# Side-chain changes at a minibinder interface

The target was a DUF1906 domain-containing protein from Pseudomonadota.

Target sequence: MPRTSLTAARPRNKTSRPRSDPHDWSRKQQRTNRRCQFIRYYARSARPKTIIPEEAKLLSRQGFGILPIFQDSSRHISNFSSSIGTANAKSAMGFAKRVGQPKDRGSTIFFAVDLDYPATQIDGPILAYFHAIKEEINGTFVIGAYGSGAVLSKLLAEGLITVPWISMSRLFLGTEQFFYSNRWSMRQVPPEVAHGPSGVGYDRNIVRVPRREIGAFQVDESGKGSLA

Starting minibinder: MKKYIKSKEYKEKYEKIIELAKALGFTDKEIEEIESELDEVYEAYRKAYKDEDDEEFIEELLDQLLLIFLMIIENGKQ

Computed backbone of the complex, before any changes:
Amino acid sequence: MPRTSLTAARPRNKTSRPRSDPHDWSRKQQRTNRRCQFIRYYARSARPKTIIPEEAKLLSRQGFGILPIFQDSSRHISNFSSSIGTANAKSAMGFAKRVGQPKDRGSTIFFAVDLDYPATQIDGPILAYFHAIKEEINGTFVIGAYGSGAVLSKLLAEGLITVPWISMSRLFLGTEQFFYSNRWSMRQVPPEVAHGPSGVGYDRNIVRVPRREIGAFQVDESGKGSLA
Amino acid sequence: MKKYIKSKEYKEKYEKIIELAKALGFTDKEIEEIESELDEVYEAYRKAYKDEDDEEFIEELLDQLLLIFLMIIENGKQ
């Protein structure tokens, strides 16, 4: 399972000077922090990493965006079927409602296909899983997927996802080719395992598409969501 | 946040995170503001999952605290 994940947007030139206001440091920090999205989980099995509404508000107050991934179990082929896809989409939309993820505004929910799967399993149960997800979500959210290049290539070709997120395992089927094709929106990079005195490991991701296309969201103090 | 941490291991991790934040240029006031927000998250978690083991949630909060500091620095601390 991925650890707590973060994104870093590609640098963009700012064309305007920020106002110099010594009493407004938190607004300047909020604007700077918008380049970073926190990957957070939609699933009870991911506790304590499952996001709660107060955490979404905290991250939003600091200026960070949120990119949710649903991952209950995704490391066995038996976790992929049409019926499981329907159930997982319903569960993900329940979490989205609870935290305030904006509907019908182009915000993204990712679904995980974690591990290397051969083409026969991709073309069968994994496709059936995503067809059911697409049907259930019915355009309410943008659908992303985390996985190998082979999985992402097939899901894109079938029109089942919009936001492909490549896993860091470059030896997985089709992953190196997909990486160099530049069709990915986000890619996982190898983590630094230890970080100074804390020893905390985390996953980093690079986003190659504009922030609006990745579909991150924020929530206000009332819990109402908007695109980040 | 320190007031919720009971184990020696996590107290030491907390102190290292605070030491790192100061070394990265965060003021005591900035650290207190972020910790106060995480205190609110902790209280909400305890209300939502009152039968769950505190230790795993404390570890997650410490990771979150560290990542917030690191991401502020990486994005350009104002």
């Amino acid at each position: 399972m991925p650890r707590t994940s973060l994104t870093a947007a590609r640098p963009r030139n700012k064309t305007s000077r920020p106002r110099s206001d010594p009493h407004d440091w938190s607004r300047k920090q909020q604007r700077t922090n918008r380049r970073c999205q926190f990957i957070r989980y939609y699933a009870r099995s991911a506790r304590p990493k499952t996001i709660i509404p107060e955490e979404a508000k905290l991250l939003s107050r600091q200026g960070f965006g949120i990119l949710p991934i649903f991952q209950d179990s995704s490391r066995h082929i038996s976790n992929f079927s049409s019926s499981i896809g329907t159930a997982n989409a319903k569960s993900a939309m329940g979490f989205a409602k609870r935290v305030g993820q904006p509907k019908d505004r182009g915000s993204t929910i990712f679904f995980a296909v974690d591990l290397d799967y051969p083409a026969t399993q991709i073309d069968g149960p994994i496709l059936a899983y995503f067809h059911a997800i697409k049907e259930e979500i019915n355009g309410t959210f943008v659908i992303g997927a985390y996985g190998s290049g082979a999985v992402l290539s097939k899901l894109l070709a079938e029109g089942l996802i919009t936001v492909p997120w490549i896993s860091m395992s470059r030896l997985f089927l089709g992953t190196e080719q997909f990486f160099y094709s530049n069709r990915w929106s986000m890619r996982q990079v190898p983590p630094e395992v230890a970080h100074g005195p804390s020893g905390v490991g985390y996953d980093r991701n690079i986003v190659r598409v504009p922030r609006r296309e990745i579909g991150a969201f924020q929530v206000d103090e009332s819990g109402k969501g908007s695109l980040a | 946040m320190k007031k919720y941490i009971k184990s020696k291991e996590y107290k030491e991790k907390y102190e290292k995170i605070i030491e790192l934040a100061k070394a990265l240029g965060f003021t005591d006031k900035e650290i207190e503001e972020i910790e106060s927000e995480l205190d609110e998250v902790y209280e909400a978690y305890r209300k939502a999952y009152k039968d769950e083991d505190d230790e795993e949630f404390i570890e997650e909060l410490l990771d979150q605290l560290l990542l917030i500091f690191l991401m502020i620095i990486e994005n350009g601390k104002q």

All structures and effects on binding described here were predicted by computation, and none was measured.

## Helices 2 and 3

The first design carried Gln64Leu in binder helix 3, where the glutamine had hydrogen-bonded to target Glu55. Predicted binding was stronger, and this design replaced the starting sequence as the reference. The leucine lay against target Phe38 and Glu55. In a shifted pose, binder Val41 reached target Ile52, while binder Glu60 lost its salt bridges to target Arg40 and Lys49. Nonpolar packing beside the aromatic ring probably outweighed the lost polar contacts.

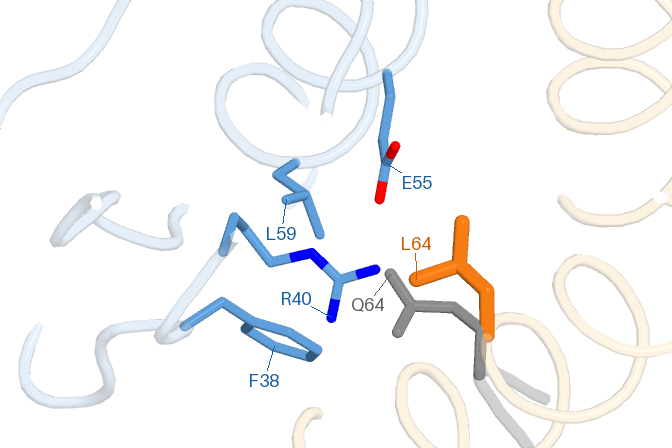
Gln64Leu is shown with the old side chain in gray, the new one in orange, and target Phe38, Arg40, Glu55 and Leu59 in blue. In every panel, a dashed line is a polar contact in that particular model; the text follows the consensus of the predictions, so the two can differ.

Glu74Leu replaced a helix 3 glutamate that only grazed target Cys36. The design ranked worse than the reference. The binder adopted a different pose, with the leucine against target Glu55 and Leu58, suggesting that an added hydrophobic group encouraged a less favorable arrangement.

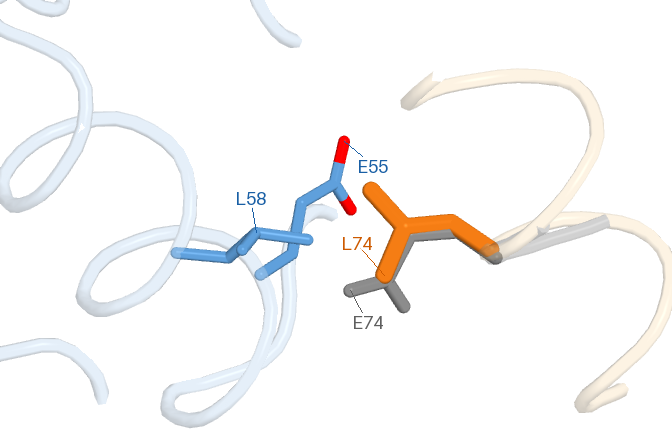
Glu74Leu is shown near target Glu55 and Leu58, with the old binder laid onto the new pose.

In helix 2, Val41Asn changed a residue nestled among target Ile52, Glu54, Glu55 and Leu58. Computed binding went down sharply, and no reliable pose emerged. Asparagine is close to valine in size, so the likely cost was placing a polar amide against the target's aliphatic side chains.

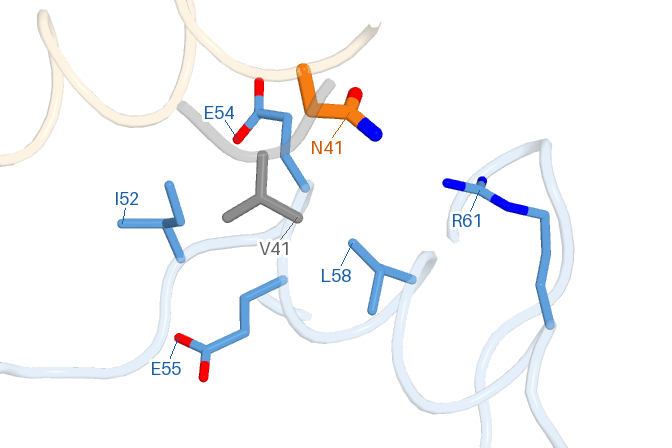
Val41Asn is shown with target Ile52, Glu54, Glu55 and Leu58.

## The binder's loops

Phe26Ile altered a loop residue with no persistent target contact. The change was predicted to impair binding. Isoleucine also made no lasting contact, but the pose shifted and binder Val41 parted from target Ile52. The effect was presumably indirect, perhaps through packing within the binder.

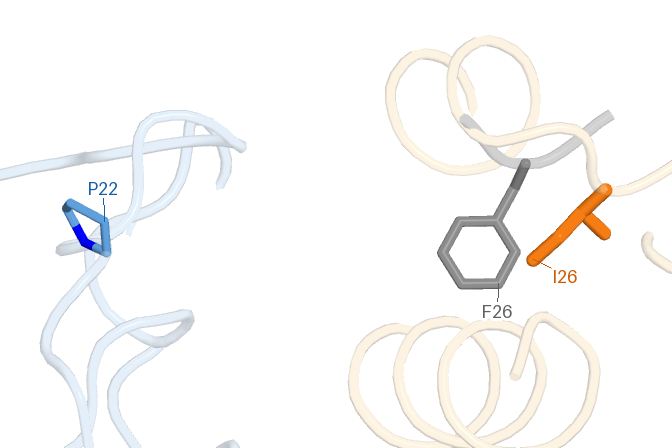
Phe26Ile is shown with target Pro22.

Glu52Asp shortened a loop side chain that rested against target Arg47 and formed a salt bridge with it. Predicted binding was essentially unchanged, and the reference was retained. Aspartate lost the packing but kept the salt bridge, so charge seemed to matter more here than length.

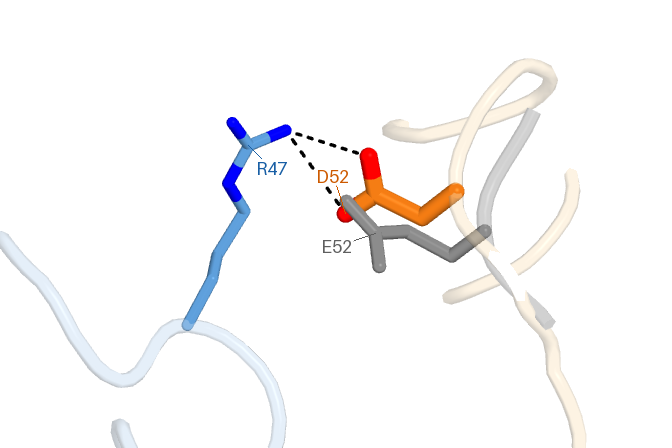
Glu52Asp is shown beside target Arg47.

## The helical faces near target Phe38, Leu58 and Phe64

Leu64Ala trimmed the binder leucine that touched target Phe38 and Glu55. This design ranked far worse, and the binder could not be placed with confidence. A methyl group probably offered neither the packing of leucine nor the hydrogen bond of glutamine.

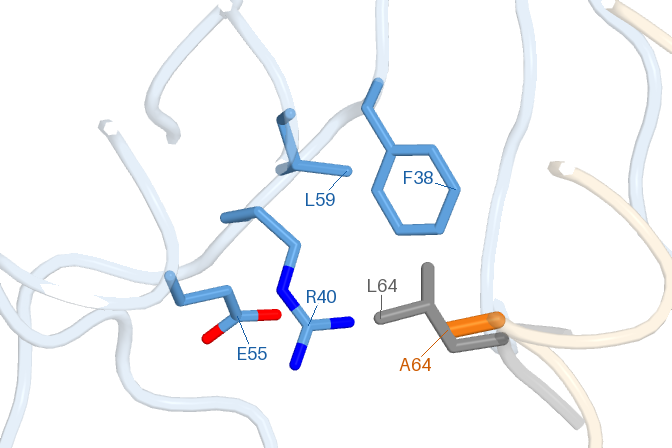
Leu64Ala is shown with target Phe38, Arg40, Glu55 and Leu59.

Leu64Phe put an aromatic ring in place of the same leucine, beside target Phe38 and Glu55. Predicted binding was weaker than for the reference. The ring met target Phe38 and Leu59, and the shifted pose added contacts from binder Glu37 to target Arg61 and from binder Glu60 to target Lys49. However, binder Val41 lost target Ile52 and Leu58, and binder Leu67 lost target Phe38. The ring appeared too bulky to fit without displacing its neighbors.

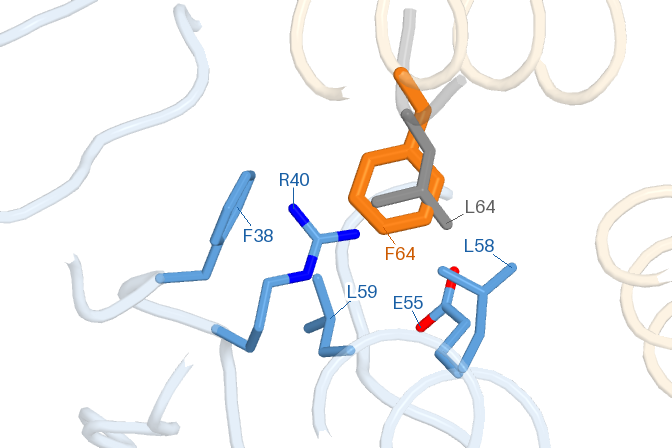
Leu64Phe is shown among target Phe38, Glu55, Leu58 and Leu59.

Further along helix 3, Ile72Tyr replaced a residue that leaned on target Phe64. Computed binding went down. The tyrosine lay against target Trp25 and Gln29 instead, and binder Asn75 reached target Thr32 as the pose moved. These contacts apparently did not make up for the isoleucine's fit.

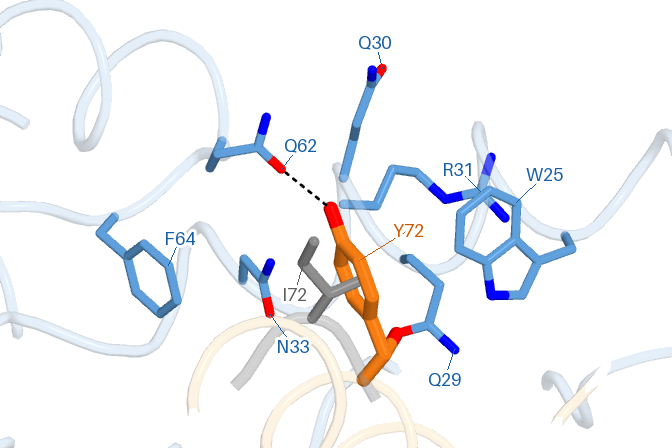
Ile72Tyr is shown with target Trp25, Gln29, Gln62 and Phe64.

Val41Arg introduced a long, positive side chain where valine had contacted target Ile52, Glu54, Glu55 and Leu58. The change was predicted to impair binding severely, and it left the pose uncertain. Despite the nearby glutamates, the site probably could not accommodate so large and polar a group.

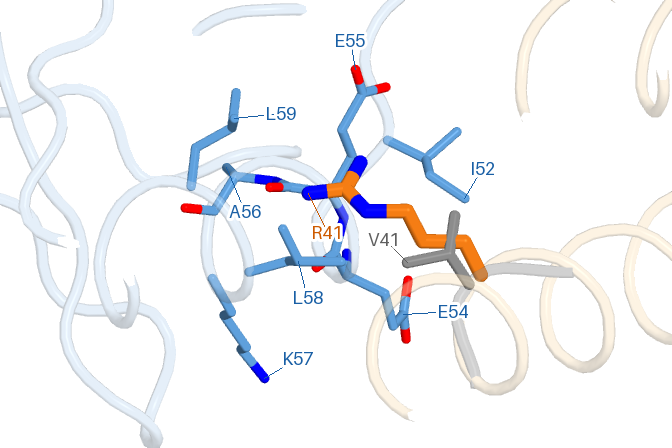
Val41Arg is shown laid onto the earlier design's pose, with target Ile52, Glu54, Glu55 and Leu58.

Leu67Glu changed a helix 3 leucine that sat against target Phe38 and Tyr202. The design ranked worse. In the shifted pose, glutamate retained only the Phe38 contact, consistent with a carboxylate being a poor partner for this aromatic surface.

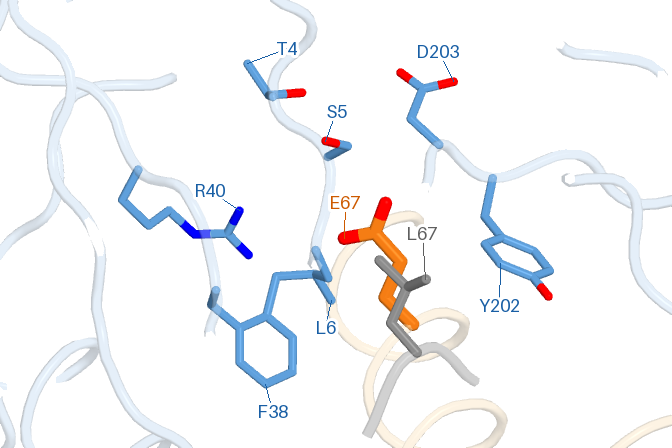
Leu67Glu is shown with target Leu6, Phe38, Arg40 and Tyr202.

Ile72Phe again replaced the isoleucine touching target Phe64. Predicted binding was much weaker than for the reference. The pose shifted, and the new ring settled against target Arg31. Both aromatic replacements had left target Phe64, suggesting that the site suited a smaller aliphatic side chain, although the contacts did not explain why phenylalanine cost more than tyrosine.

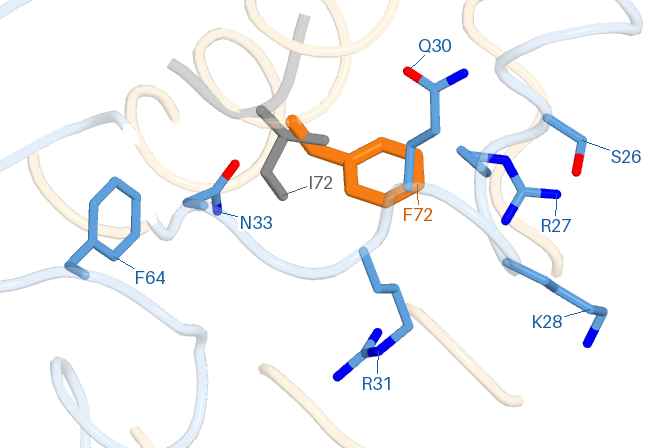
Ile72Phe is shown with target Arg31, Asn33 and Phe64.

## The first loop and the surface around target Glu55

Thr27Ser removed a methyl group from a binder loop residue that had no stable target contact. The design ranked about level with the reference and was not carried forward. Serine likewise found no steady partner, but the pose shifted. Binder Tyr45 gained contacts with target Ile52 and Glu55, and binder Glu52 paired with target Lys49. Meanwhile, binder Val41, Tyr49 and Glu56 lost target Ile52, Arg47 and Pro48, respectively. The gains and losses may have cancelled.

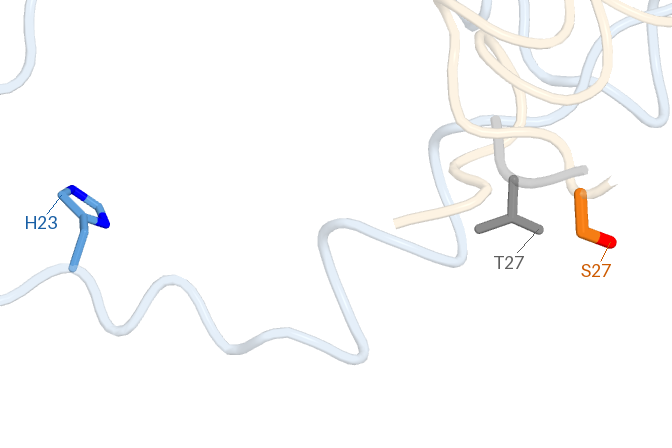
Thr27Ser is shown with target His23.

Glu74Lys reversed the charge of the binder residue that brushed target Cys36. Computed binding went down steeply. The binder took up another pose, in which the lysine formed a salt bridge with target Glu55 and a hydrogen bond to the backbone of target Pro48. Since leucine had also redirected the binder, the glutamate may have served to keep this end of the helix away from the acidic Glu55.

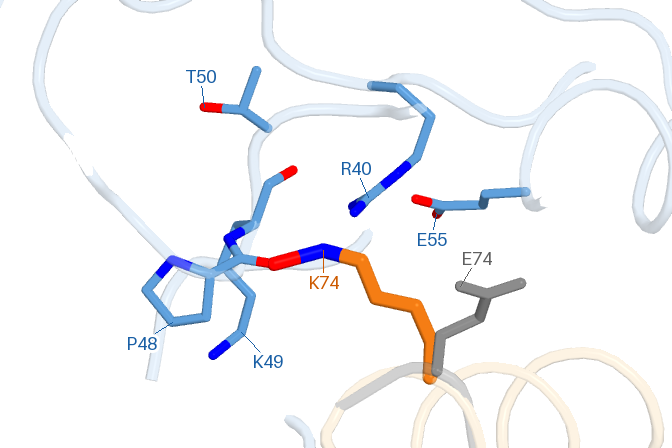
Glu74Lys is shown with target Pro48, Lys49 and Glu55, with the old binder laid onto the new pose.

Val41Asp placed a short acid where valine had met target Ile52, Glu54, Glu55 and Leu58. The design ranked far worse and gave no dependable pose. Repulsion from the glutamates may have contributed, but neutral, positive and negative replacements had all fared badly, pointing to lost nonpolar packing as the shared cause.

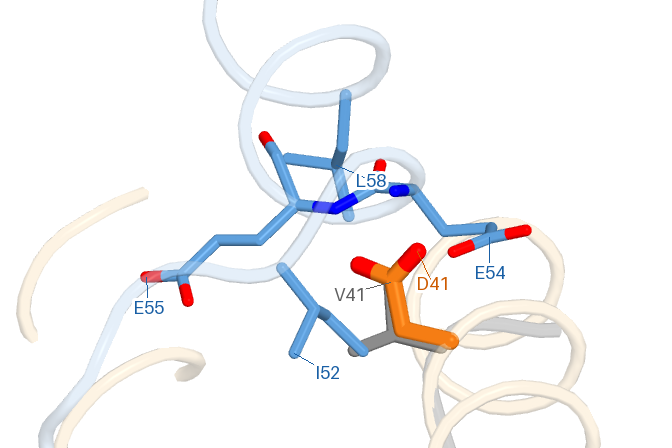
Val41Asp is shown laid onto the earlier design's pose, with target Ile52, Glu54, Glu55 and Leu58.

## Helix 1

Leu24Lys changed a helix 1 residue with no sustained target contact. Predicted binding was much stronger, and this design became the reference. The lysine had no steady contact either, but the pose shifted. Binder Lys13 reached target Gly199, and binder Tyr45 hydrogen-bonded to target Arg40 and the backbone of target Ile52. Binder Leu20, Leu38 and Val41 lost target Pro197, Leu58 and Ile52, respectively. The benefit was probably indirect, arising from how the binder was seated.

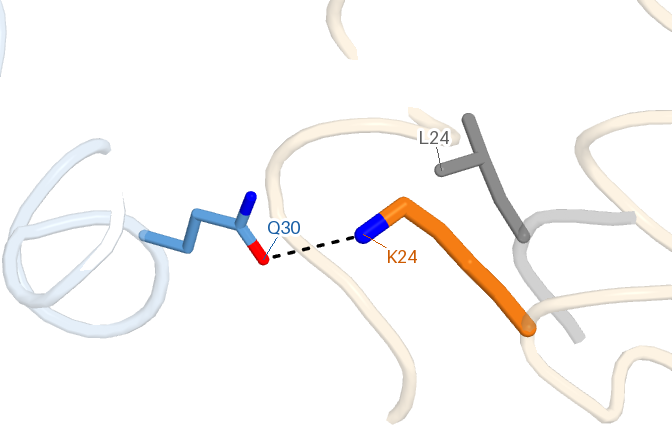
Leu24Lys is shown with target Gln30, with the old binder laid onto the new pose.

Lys24Met exchanged that lysine, which lacked a regular target partner, for an uncharged side chain of similar length. Computed binding fell far below that of the new reference. Methionine made no lasting contact, and the pose moved again. The contacts just gained by binder Lys13 and Tyr45 disappeared, although binder Leu38, Val41 and Leu70 picked up target Leu58, Glu54 and Tyr202, respectively. A charged residue here seemed to favor the pose supporting those Tyr45 hydrogen bonds, though the contacts did not reveal how.

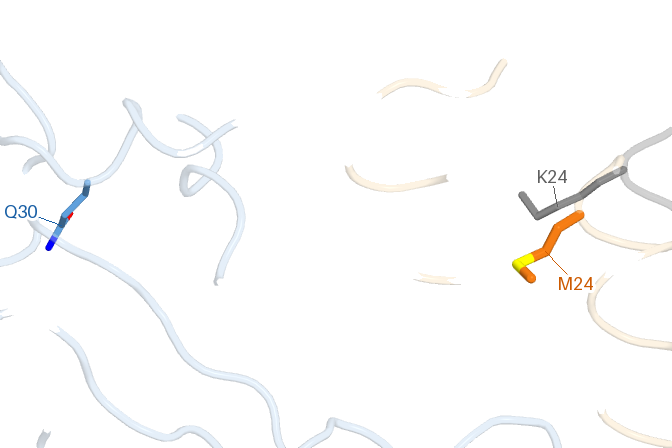
Lys24Met is shown with target Gln30.

## The interface as a whole

The best design combined Gln64Leu and Leu24Lys. It ranked far better than the start, and its interface was predicted with confidence.

Its sequence was: MKKYIKSKEYKEKYEKIIELAKAKGFTDKEIEEIESELDEVYEAYRKAYKDEDDEEFIEELLDLLLLIFLMIIENGKQ

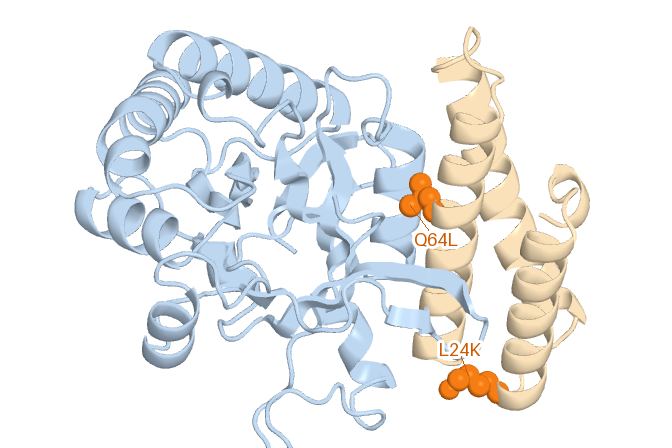
The whole complex is shown with the target in pale blue, the binder in pale orange, and binder Lys24 and Leu64 as orange spheres.

The predictions favored a core of aliphatic side chains matched in size to their sites. In the best design, compact binder Val41 met target Glu55 and Leu58, and medium-sized binder Leu64 met target Arg40 and Glu55. Binder Leu67 covered the patch around target Phe38 and Tyr202, while binder Ile72 rested on target Gln62 and Phe64. Binder Ile68 and Met71 extended this surface but were never varied.

Polar contacts surrounded that core. Binder Tyr45 hydrogen-bonded to target Arg40, Glu55 and the Ile52 backbone, and binder Glu37 and Glu60 paired with target Arg61 and Arg47, respectively, although none of the three was changed. At binder position 52, either acid served opposite target Arg47. Away from the main contacts, the predictions favored Lys24, Phe26 and Glu74 on the binder and tolerated threonine or serine at 27. They disfavored polar or charged residues at binder position 41, an acid at 67, alanine or phenylalanine at 64, aromatic rings at 72, leucine or lysine at 74, and hydrophobic residues at 24.